Substitutions in a nanobody designed against a DUF190 domain-containing protein

The target was a DUF190 domain-containing protein from Gammaproteobacteria.

Target sequence: MNHEAVLMVRIYLAESQHLLKPLLKLLLVDLKVRGVTVLRGIEGYGPSGQHRGSSLLDLSLDLPLVVEFFDRPERVEAAIARIRDFVPPDHIVSWPATIASEDPAC

Starting nanobody, numbered sequentially along the chain: QVQLQESGGGLVQAGGSLRLSCTTSGFTSSPGPMSWFRQAPGEEREFVGAIVISIDATDYADSVEGRFTISRDNAKNTFYLQMNSLKTEDTAVYYCARSDPRSSGGFSISGMDVWGQGTQVTVSS

This is the structural model for those sequences.
């Protein structure tokens, strides 16, 4: 069993930004990255201090979203370059990780 | 220095179609995200739809999904809102807007850095 290096990425969004569909089209249709998960946050605060949460909902809810994906480092870096065209860089967090894999064919 | 000018508004009967144009000047060589909003009398300005030109991806408000289409003409620095199957509740002033890609607002109102002056669309029954 080998450990394959990948980069994990989280992109922090809000529903009101209307960025989810464009982002998923890029990741799933155009690039076909290895794994994409959309997480809905219960609560969060943005860098400007704005609160986001479902419990505020009677008034005008803006739920936090996190789009998480991974792939080989070079594919992730290419993806981030495309994502930065419409997502601010400080909303994109990445870190190195490993996945278990079988020995590659030579 | 970037300026946006809407055109193509007018009076149309319910069930009809209308195409709005948004012409840009002072536009950079890189296409940025662009959007349409509308405001009915006494209402807040609301999101209609947006396009991320570089990846040819769109999103639309639920109320217009399937009826409205955003497209563009790269050669003319113009993007369009094709409105089909119009309803009386579509009556509003329609604005095009440019999203600031460095803003954390995305396609929300707070994410827009340039607005057009608006064009009136009136849908009669």
């Amino acid at each position: 069993m080998n450990h394959e290096a990948v980069l994990m990425v989280r992109i922090y969004l809000a529903e009101s930004q209307h960025l989810l569909k464009p982002l998923l089209k890029l990741l799933l249709v155009d690039l076909k990255v290895r794994g994409v998960t959309v997480l809905r946050g219960i609560e969060g605060y943005g860098p400007s201090g704005q609160h986001r949460g479902s419990s505020l909902l009677d008034l005008s809810l803006d739920l936090p979203l996190v789009v998480e994906f991974f792939d080989r480092p070079e594919r992730v870096e290419a993806a981030i370059a495309r994502i930065r065209d419409f997502v601010p860089p400080d909303h994109i967090v990445s870190w190195p990780a490993t996945i278990a894999s079988e020995d590659p064919a030579c | 220095q970037v300026q946006l000018q809407e055109s193509g508004g007018g009076l149309v009967q319910a069930g009809g179609s209308l195409r709005l144009s948004c012409t840009t000047s002072g536009f950079t060589s890189s296409p940025g995200p662009m959007s349409w909003f509308r405001q009915a009398p006494g209402e807040e300005r609301e999101f209609v739809g947006a396009i991320v030109i570089s990846i040819d991806a769109t999103d639309y408000a639920d109320s217009v999904e399937g009826r409205f289409t955003i497209s563009r003409d790269n050669a003319k620095n113009t993007f369009y809102l094709q409105m089909n199957s119009l309803k009386t509740e579509d009556t509003a002033v329609y604005y095009c807007a440019r999203s600031d890609p460095r803003s954390s607002g995305g396609f929300s109102i707070s994410g827009m850095d340039v607005w057009g002056q608006g064009t009136q669309v009136t849908v009669s029954s």

All structures and outcomes described here were predicted by a model rather than measured, and real binding may differ.

1. The first candidate, V52→Y/D56→Y in CDR2 of the binder, scored far below the starting sequence. V52 had rested against target P22 and F86, while D56 had only grazed target K25. With both tyrosines present, the model found no reliable binding arrangement. An aromatic ring may have been too large for the valine's space, although the two substitutions were not tested separately.

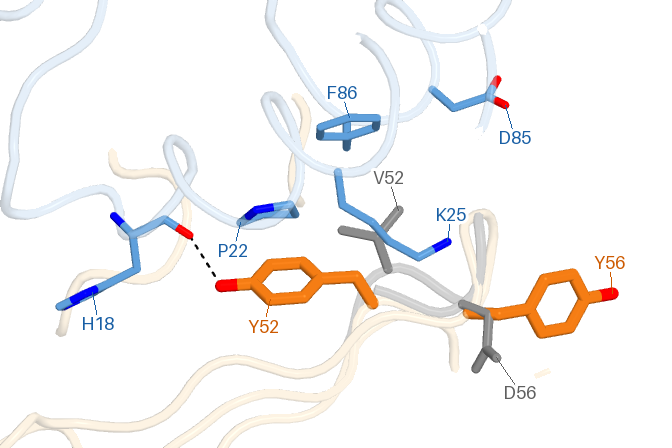
V52→Y/D56→Y near target P22, K25 and F86, with old side chains in gray, new ones in orange and target residues in blue. The close-ups each come from a single predicted structure, whose polar contacts are dashed; the discussion ignores those that don't recur across predictions.

2. Predicted affinity fell sharply with G105→F/S108→Y in CDR3. Both original residues had lightly touched target Q17, and S108 also reached target S16. The candidate could not be placed with confidence, suggesting that this stretch of loop had no room for two large rings or needed the flexibility of glycine.

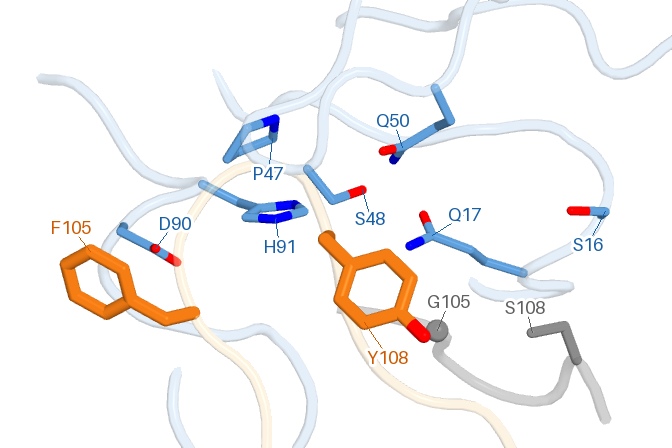
G105→F/S108→Y laid onto the earlier design's pose, near target S16, Q17 and H91.

3. The CDR3 pair P101→W/S104→G came out ahead in the prediction and became the parent sequence. Where proline had made only glancing contact, the broad tryptophan ring lay against target R84, D85, F86 and V87. Binder position 104 kept its hydrogen bond to target Q17, which used the backbone and needed no side chain. Binder S108 also settled against target S16 and formed a backbone-to-backbone hydrogen bond with it. The gain could have come from added packing, a more pliable loop, or both.

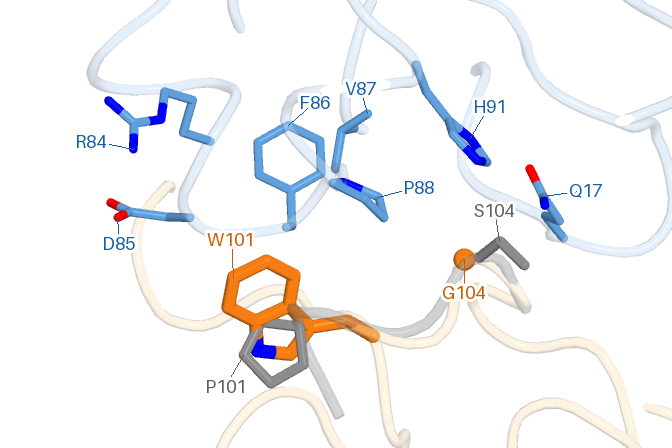
P101→W/S104→G with target Q17, R84, D85, F86 and V87.

4. With I55→Q/D56→E in CDR2, the nanobody was a much poorer predicted binder than the parent sequence. I55 had covered target P22, L26 and F86, with a backbone hydrogen bond to K25. Glutamine kept only F86 from this set and hydrogen-bonded to target R82 and D85, while E56 made no lasting contact. Binder S54 also gained a hydrogen bond to target D85. The new polar bonds apparently did not compensate for the lost coverage of a hydrophobic patch.

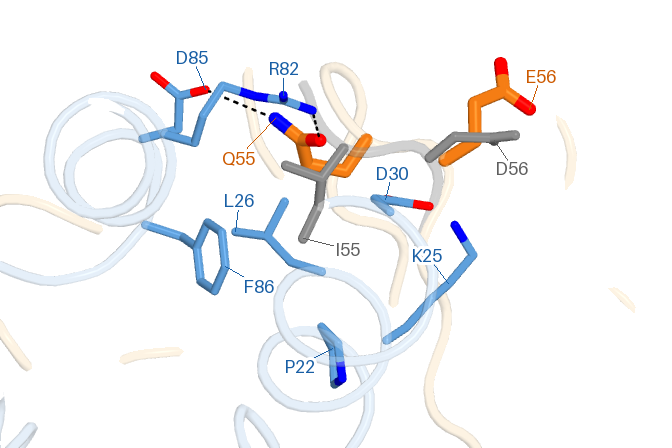
I55→Q/D56→E with target P22, L26, R82, D85 and F86.

5. F107→Y/S108→L in CDR3 made binding far less likely, by the model. F107 had packed against target H18 and L19, and the backbones of F107 and S108 had paired with those of target Q17 and S16. These interactions disappeared as the binder shifted, leaving Y107 with a backbone hydrogen bond to target H91 and L108 with only faint contacts. Binder W101 slid from target D85 and F86 toward P88 and P89, and G104 lost its bond to target Q17. Either larger side chain might have disrupted the close backbone pairing.

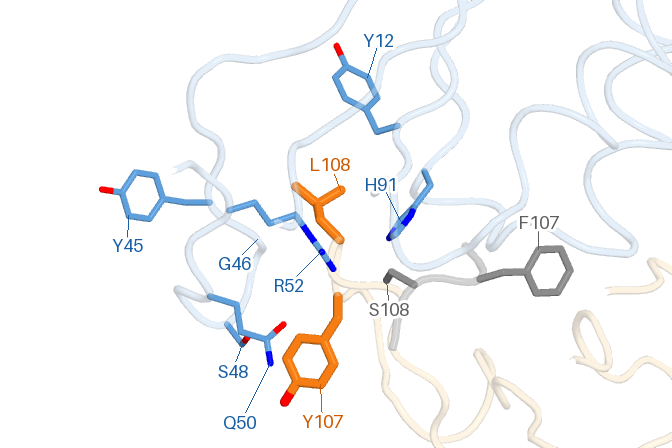
F107→Y/S108→L with the old binder laid onto the new pose, near target S48, Q50 and H91.

6. The CDR3 candidate W101→P/F107→L scored about level with the parent sequence, which was retained. Leucine preserved the packing against target H18 and L19 and the backbone bond with Q17, suggesting that an aliphatic side chain could serve here. P101 still met target D85 and F86, but not R84 or V87. Binder S108 lost its hold on target S16, while binder R102 gained contact with target P89 and approached the like-charged R84. Gains and losses may have cancelled.

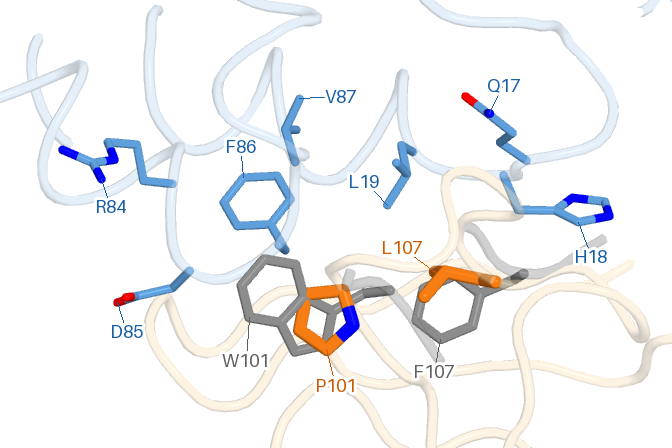
W101→P/F107→L with target Q17, H18, L19, D85 and F86.

7. In CDR2, V52→M/D59→Y came out far behind in the prediction. V52 had contacted target P22 and F86, and D59 had lain against target K21 and P22, forming a salt bridge with the lysine. No dependable complex emerged. Tyrosine could not supply the negative charge, and methionine may have crowded the valine's site, as suspected for tyrosine earlier.

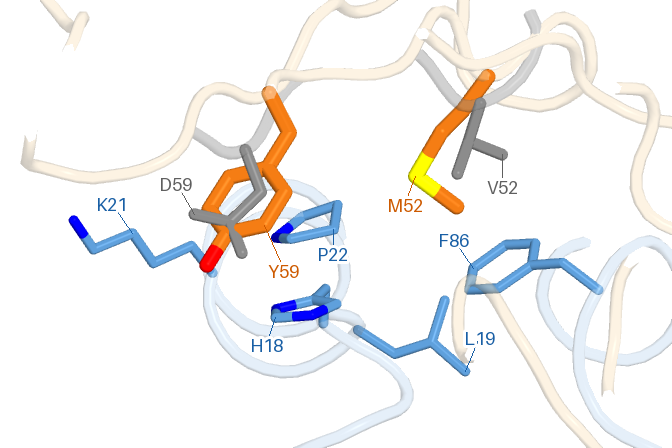
V52→M/D59→Y with target K21, P22 and F86.

8. T58→A/G104→F, spanning CDR2 and CDR3, caused a steep fall in predicted affinity. T58 had only brushed target K21 and P22, whereas the backbone of G104 had bonded to target Q17. The new arrangement was too uncertain to interpret, but a phenyl ring could plausibly have obstructed that close backbone approach.

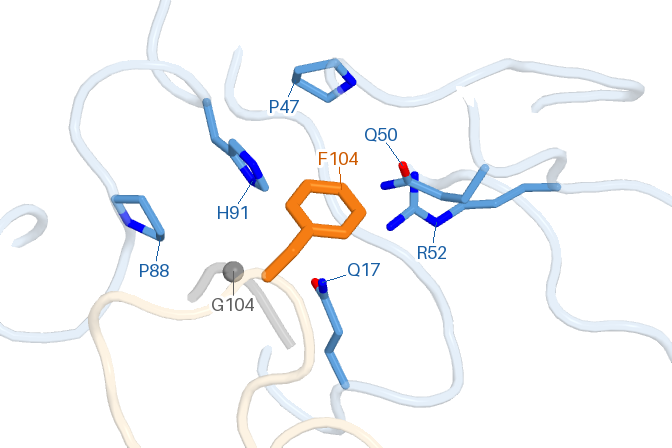
G104→F laid onto the earlier design's pose, near target Q17, P88 and H91.

9. The candidate I55→L/G106→M, also spanning CDR2 and CDR3, scored far below the parent sequence. I55 had occupied the patch formed by target P22, L26 and F86, and G106 had skimmed target Q17 and L19. The model did not settle on a placement. Since leucine is as hydrophobic as isoleucine, its different branching or the bulk added at position 106 was a likelier cause.

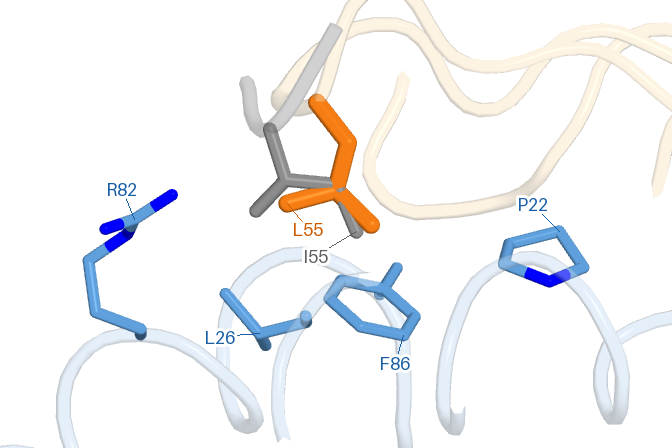
I55→L with target P22, L26, R82 and F86.

10. T58→G/F107→S, in CDR2 and CDR3, gave a poorer predicted binder. Serine kept the backbone pairing with target Q17 and added a hydrogen bond to that residue's backbone, but no longer packed against target H18 and L19. Position 58 remained marginal, although neighbouring D59 lost contact with target P22. The result suggested that a hydrogen bond was an inadequate replacement for nonpolar packing at position 107.

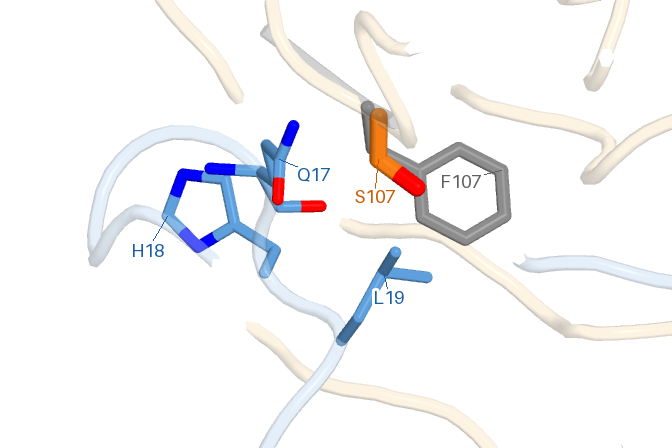
F107→S with target Q17, H18 and L19.

11. By the model, D59→E/G106→I in CDR2 and CDR3 was much less likely to bind. No trustworthy structure showed what became of the salt bridge from D59 to target K21 or the light contacts of G106. Glutamate kept the charge but may have reached too far. Alternatively, position 106 may have needed glycine, consistent with the earlier methionine candidate.

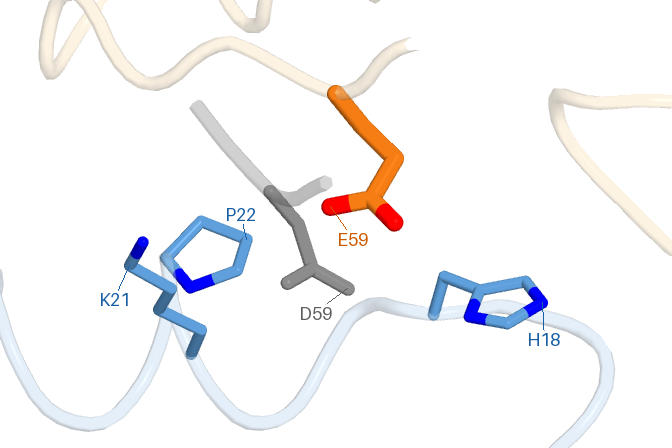
D59→E with target H18, K21 and P22.

12. Predicted affinity dropped heavily for T58→V/F107→D, in CDR2 and CDR3. The binder shifted, so that D107 left target Q17, H18 and L19 and merely grazed S48 and Q50, while V58 had no stable contact. Binder G104 lost its bond to target Q17, W101 exchanged target D85 and F86 for P88 and P89, and binder P33 met target L19. A carboxylate, which is costly to bury, was probably ill suited to the phenylalanine's site.

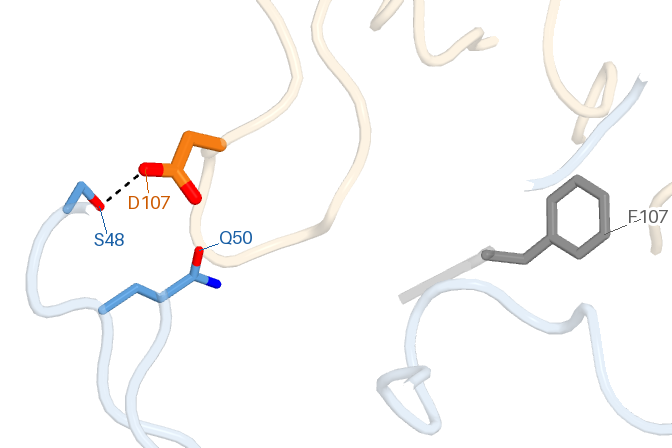
F107→D with the old binder laid onto the new pose, near target S48 and Q50.

13. A57→S/G104→Y, in CDR2 and CDR3, finished far behind the parent sequence in the prediction. A57 had sat against target P22 and G104 had bonded to target Q17, but the candidate's contacts could not be assigned reliably. As with phenylalanine, a ring at position 104 may have crowded the loop. Added polarity beside the target's proline could also have contributed.

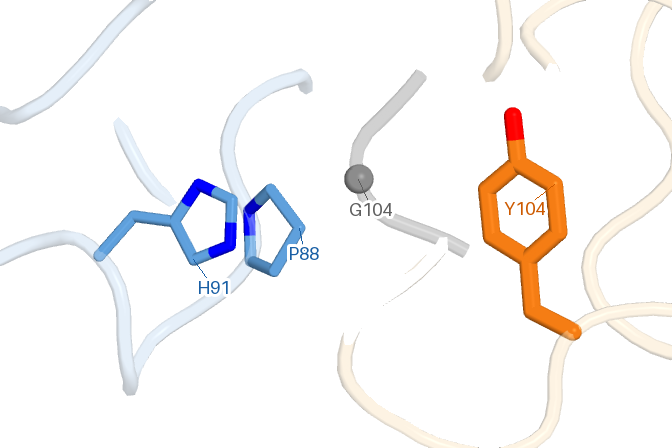
G104→Y laid onto the earlier design's pose, near target P88 and H91.

14. The CDR3 pair W101→S/G104→S scored below the parent sequence. The tryptophan's packing across target R84 to V87 gave way to a hydrogen bond with the backbone of D85, while S104 kept the backbone bond to target Q17. Lost packing was the visible change, although reduced flexibility at position 104 may also have mattered.

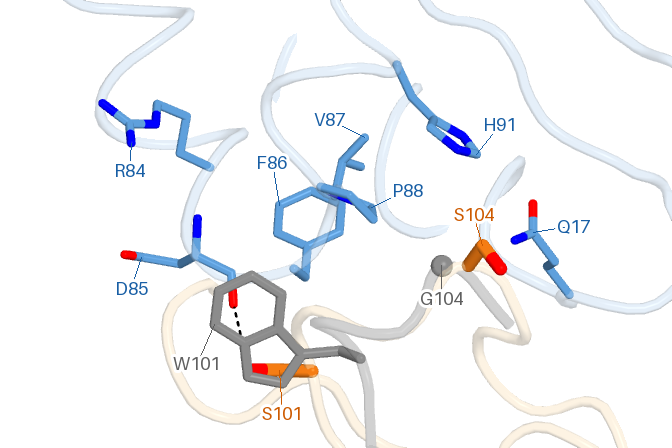
W101→S/G104→S with target Q17, R84, D85, F86 and V87.

15. With S54→T/R102→T in CDR2 and CDR3, predicted affinity fell. Position 54 still rested against target D85, and position 102 still made slight contact with target P88. The contacts therefore did not explain the decline.

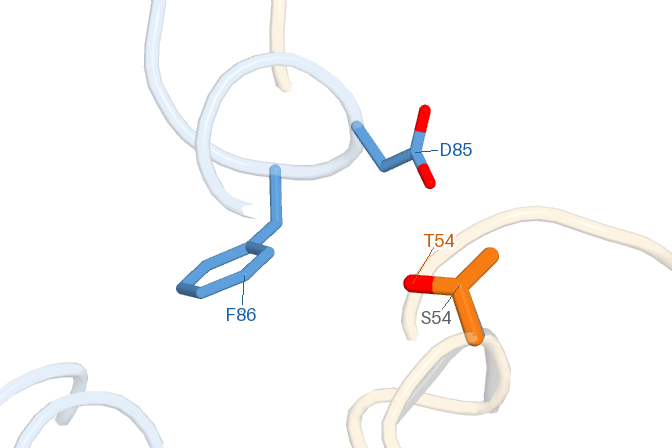
S54→T with target D85 and F86.

16. P33→G/W101→P, in CDR1 and CDR3, was a better predicted binder and became the new parent sequence. Position 33 had no persistent target contact before or after, and the restored P101 kept only target F86 among the tryptophan's partners. The contacts did not account for the gain. Glycine may have relaxed CDR1 and helped indirectly, but it was not tested alone.

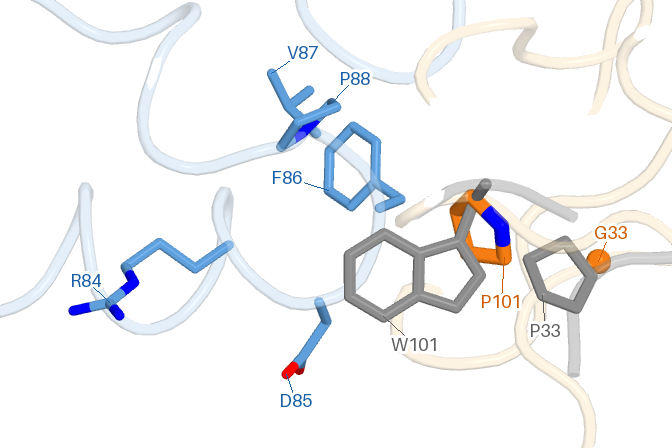
P33→G/W101→P with target R84, D85, F86, V87 and P88.

17. S108→G/I109→P in CDR3 came out behind the new parent sequence in the prediction. G108 lost the packing and backbone hydrogen bond that serine had made with target S16, keeping only light contacts there and with Q17 and H18. Position 109 had no steady contact in either form. A flexible glycine beside a rigid proline may have reshaped this part of the loop.

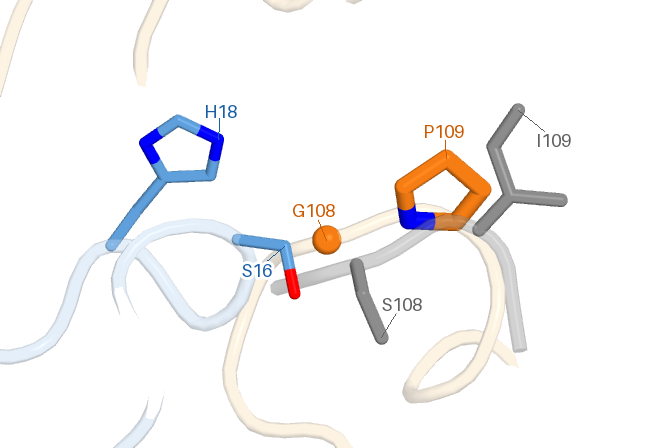
S108→G/I109→P with target S16 and H18.

The best design overall was candidate 16, which scored far above the starting nanobody and had a moderately confident predicted interface. Because position 101 had reverted to proline, its net substitutions were P33→G/S104→G.

Final sequence: QVQLQESGGGLVQAGGSLRLSCTTSGFTSSPGGMSWFRQAPGEEREFVGAIVISIDATDYADSVEGRFTISRDNAKNTFYLQMNSLKTEDTAVYYCARSDPRSGGGFSISGMDVWGQGTQVTVSS

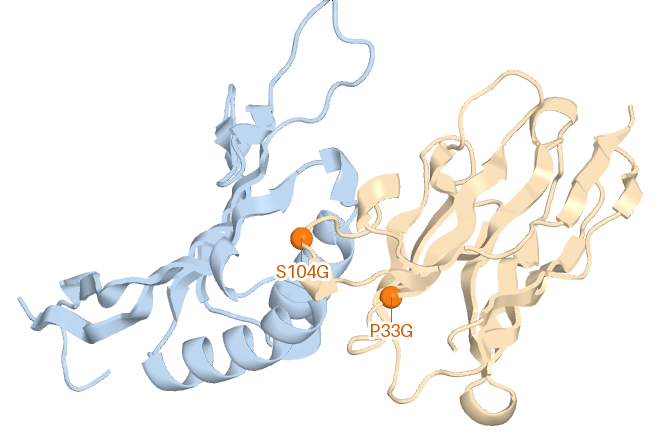
The whole final complex, with the target in pale blue, the binder in pale orange and the changed positions P33→G/S104→G as orange spheres.

The predictions favored a binder whose CDR2 covered the target's helical surface at P22, L26 and F86 with compact nonpolar side chains, namely V52, I55 and A57. Beside this patch, the binder's acidic D59 and framework E65 formed salt bridges with target K21, framework F47 lay against target H18, and S54 met target D85.

In CDR3, they favored backbone hydrogen bonds from G104, F107 and S108 to target Q17 and S16, together with a hydrophobic side chain at position 107 against target H18 and L19. Phenylalanine filled that role, and leucine appeared tolerable. At position 101, proline against target F86 was sufficient, and the wider contact of tryptophan was dispensable. Glycines at binder positions 33 and 104 were favored in combination.

The changes to avoid, by the model, were bulkier residues at binder positions 52, 104 to 106 and 108, polar replacements at 55 and 107, and disturbance of the D59 salt bridge or the backbone around S108. Because every candidate carried two substitutions, these preferences for individual positions remained inferences.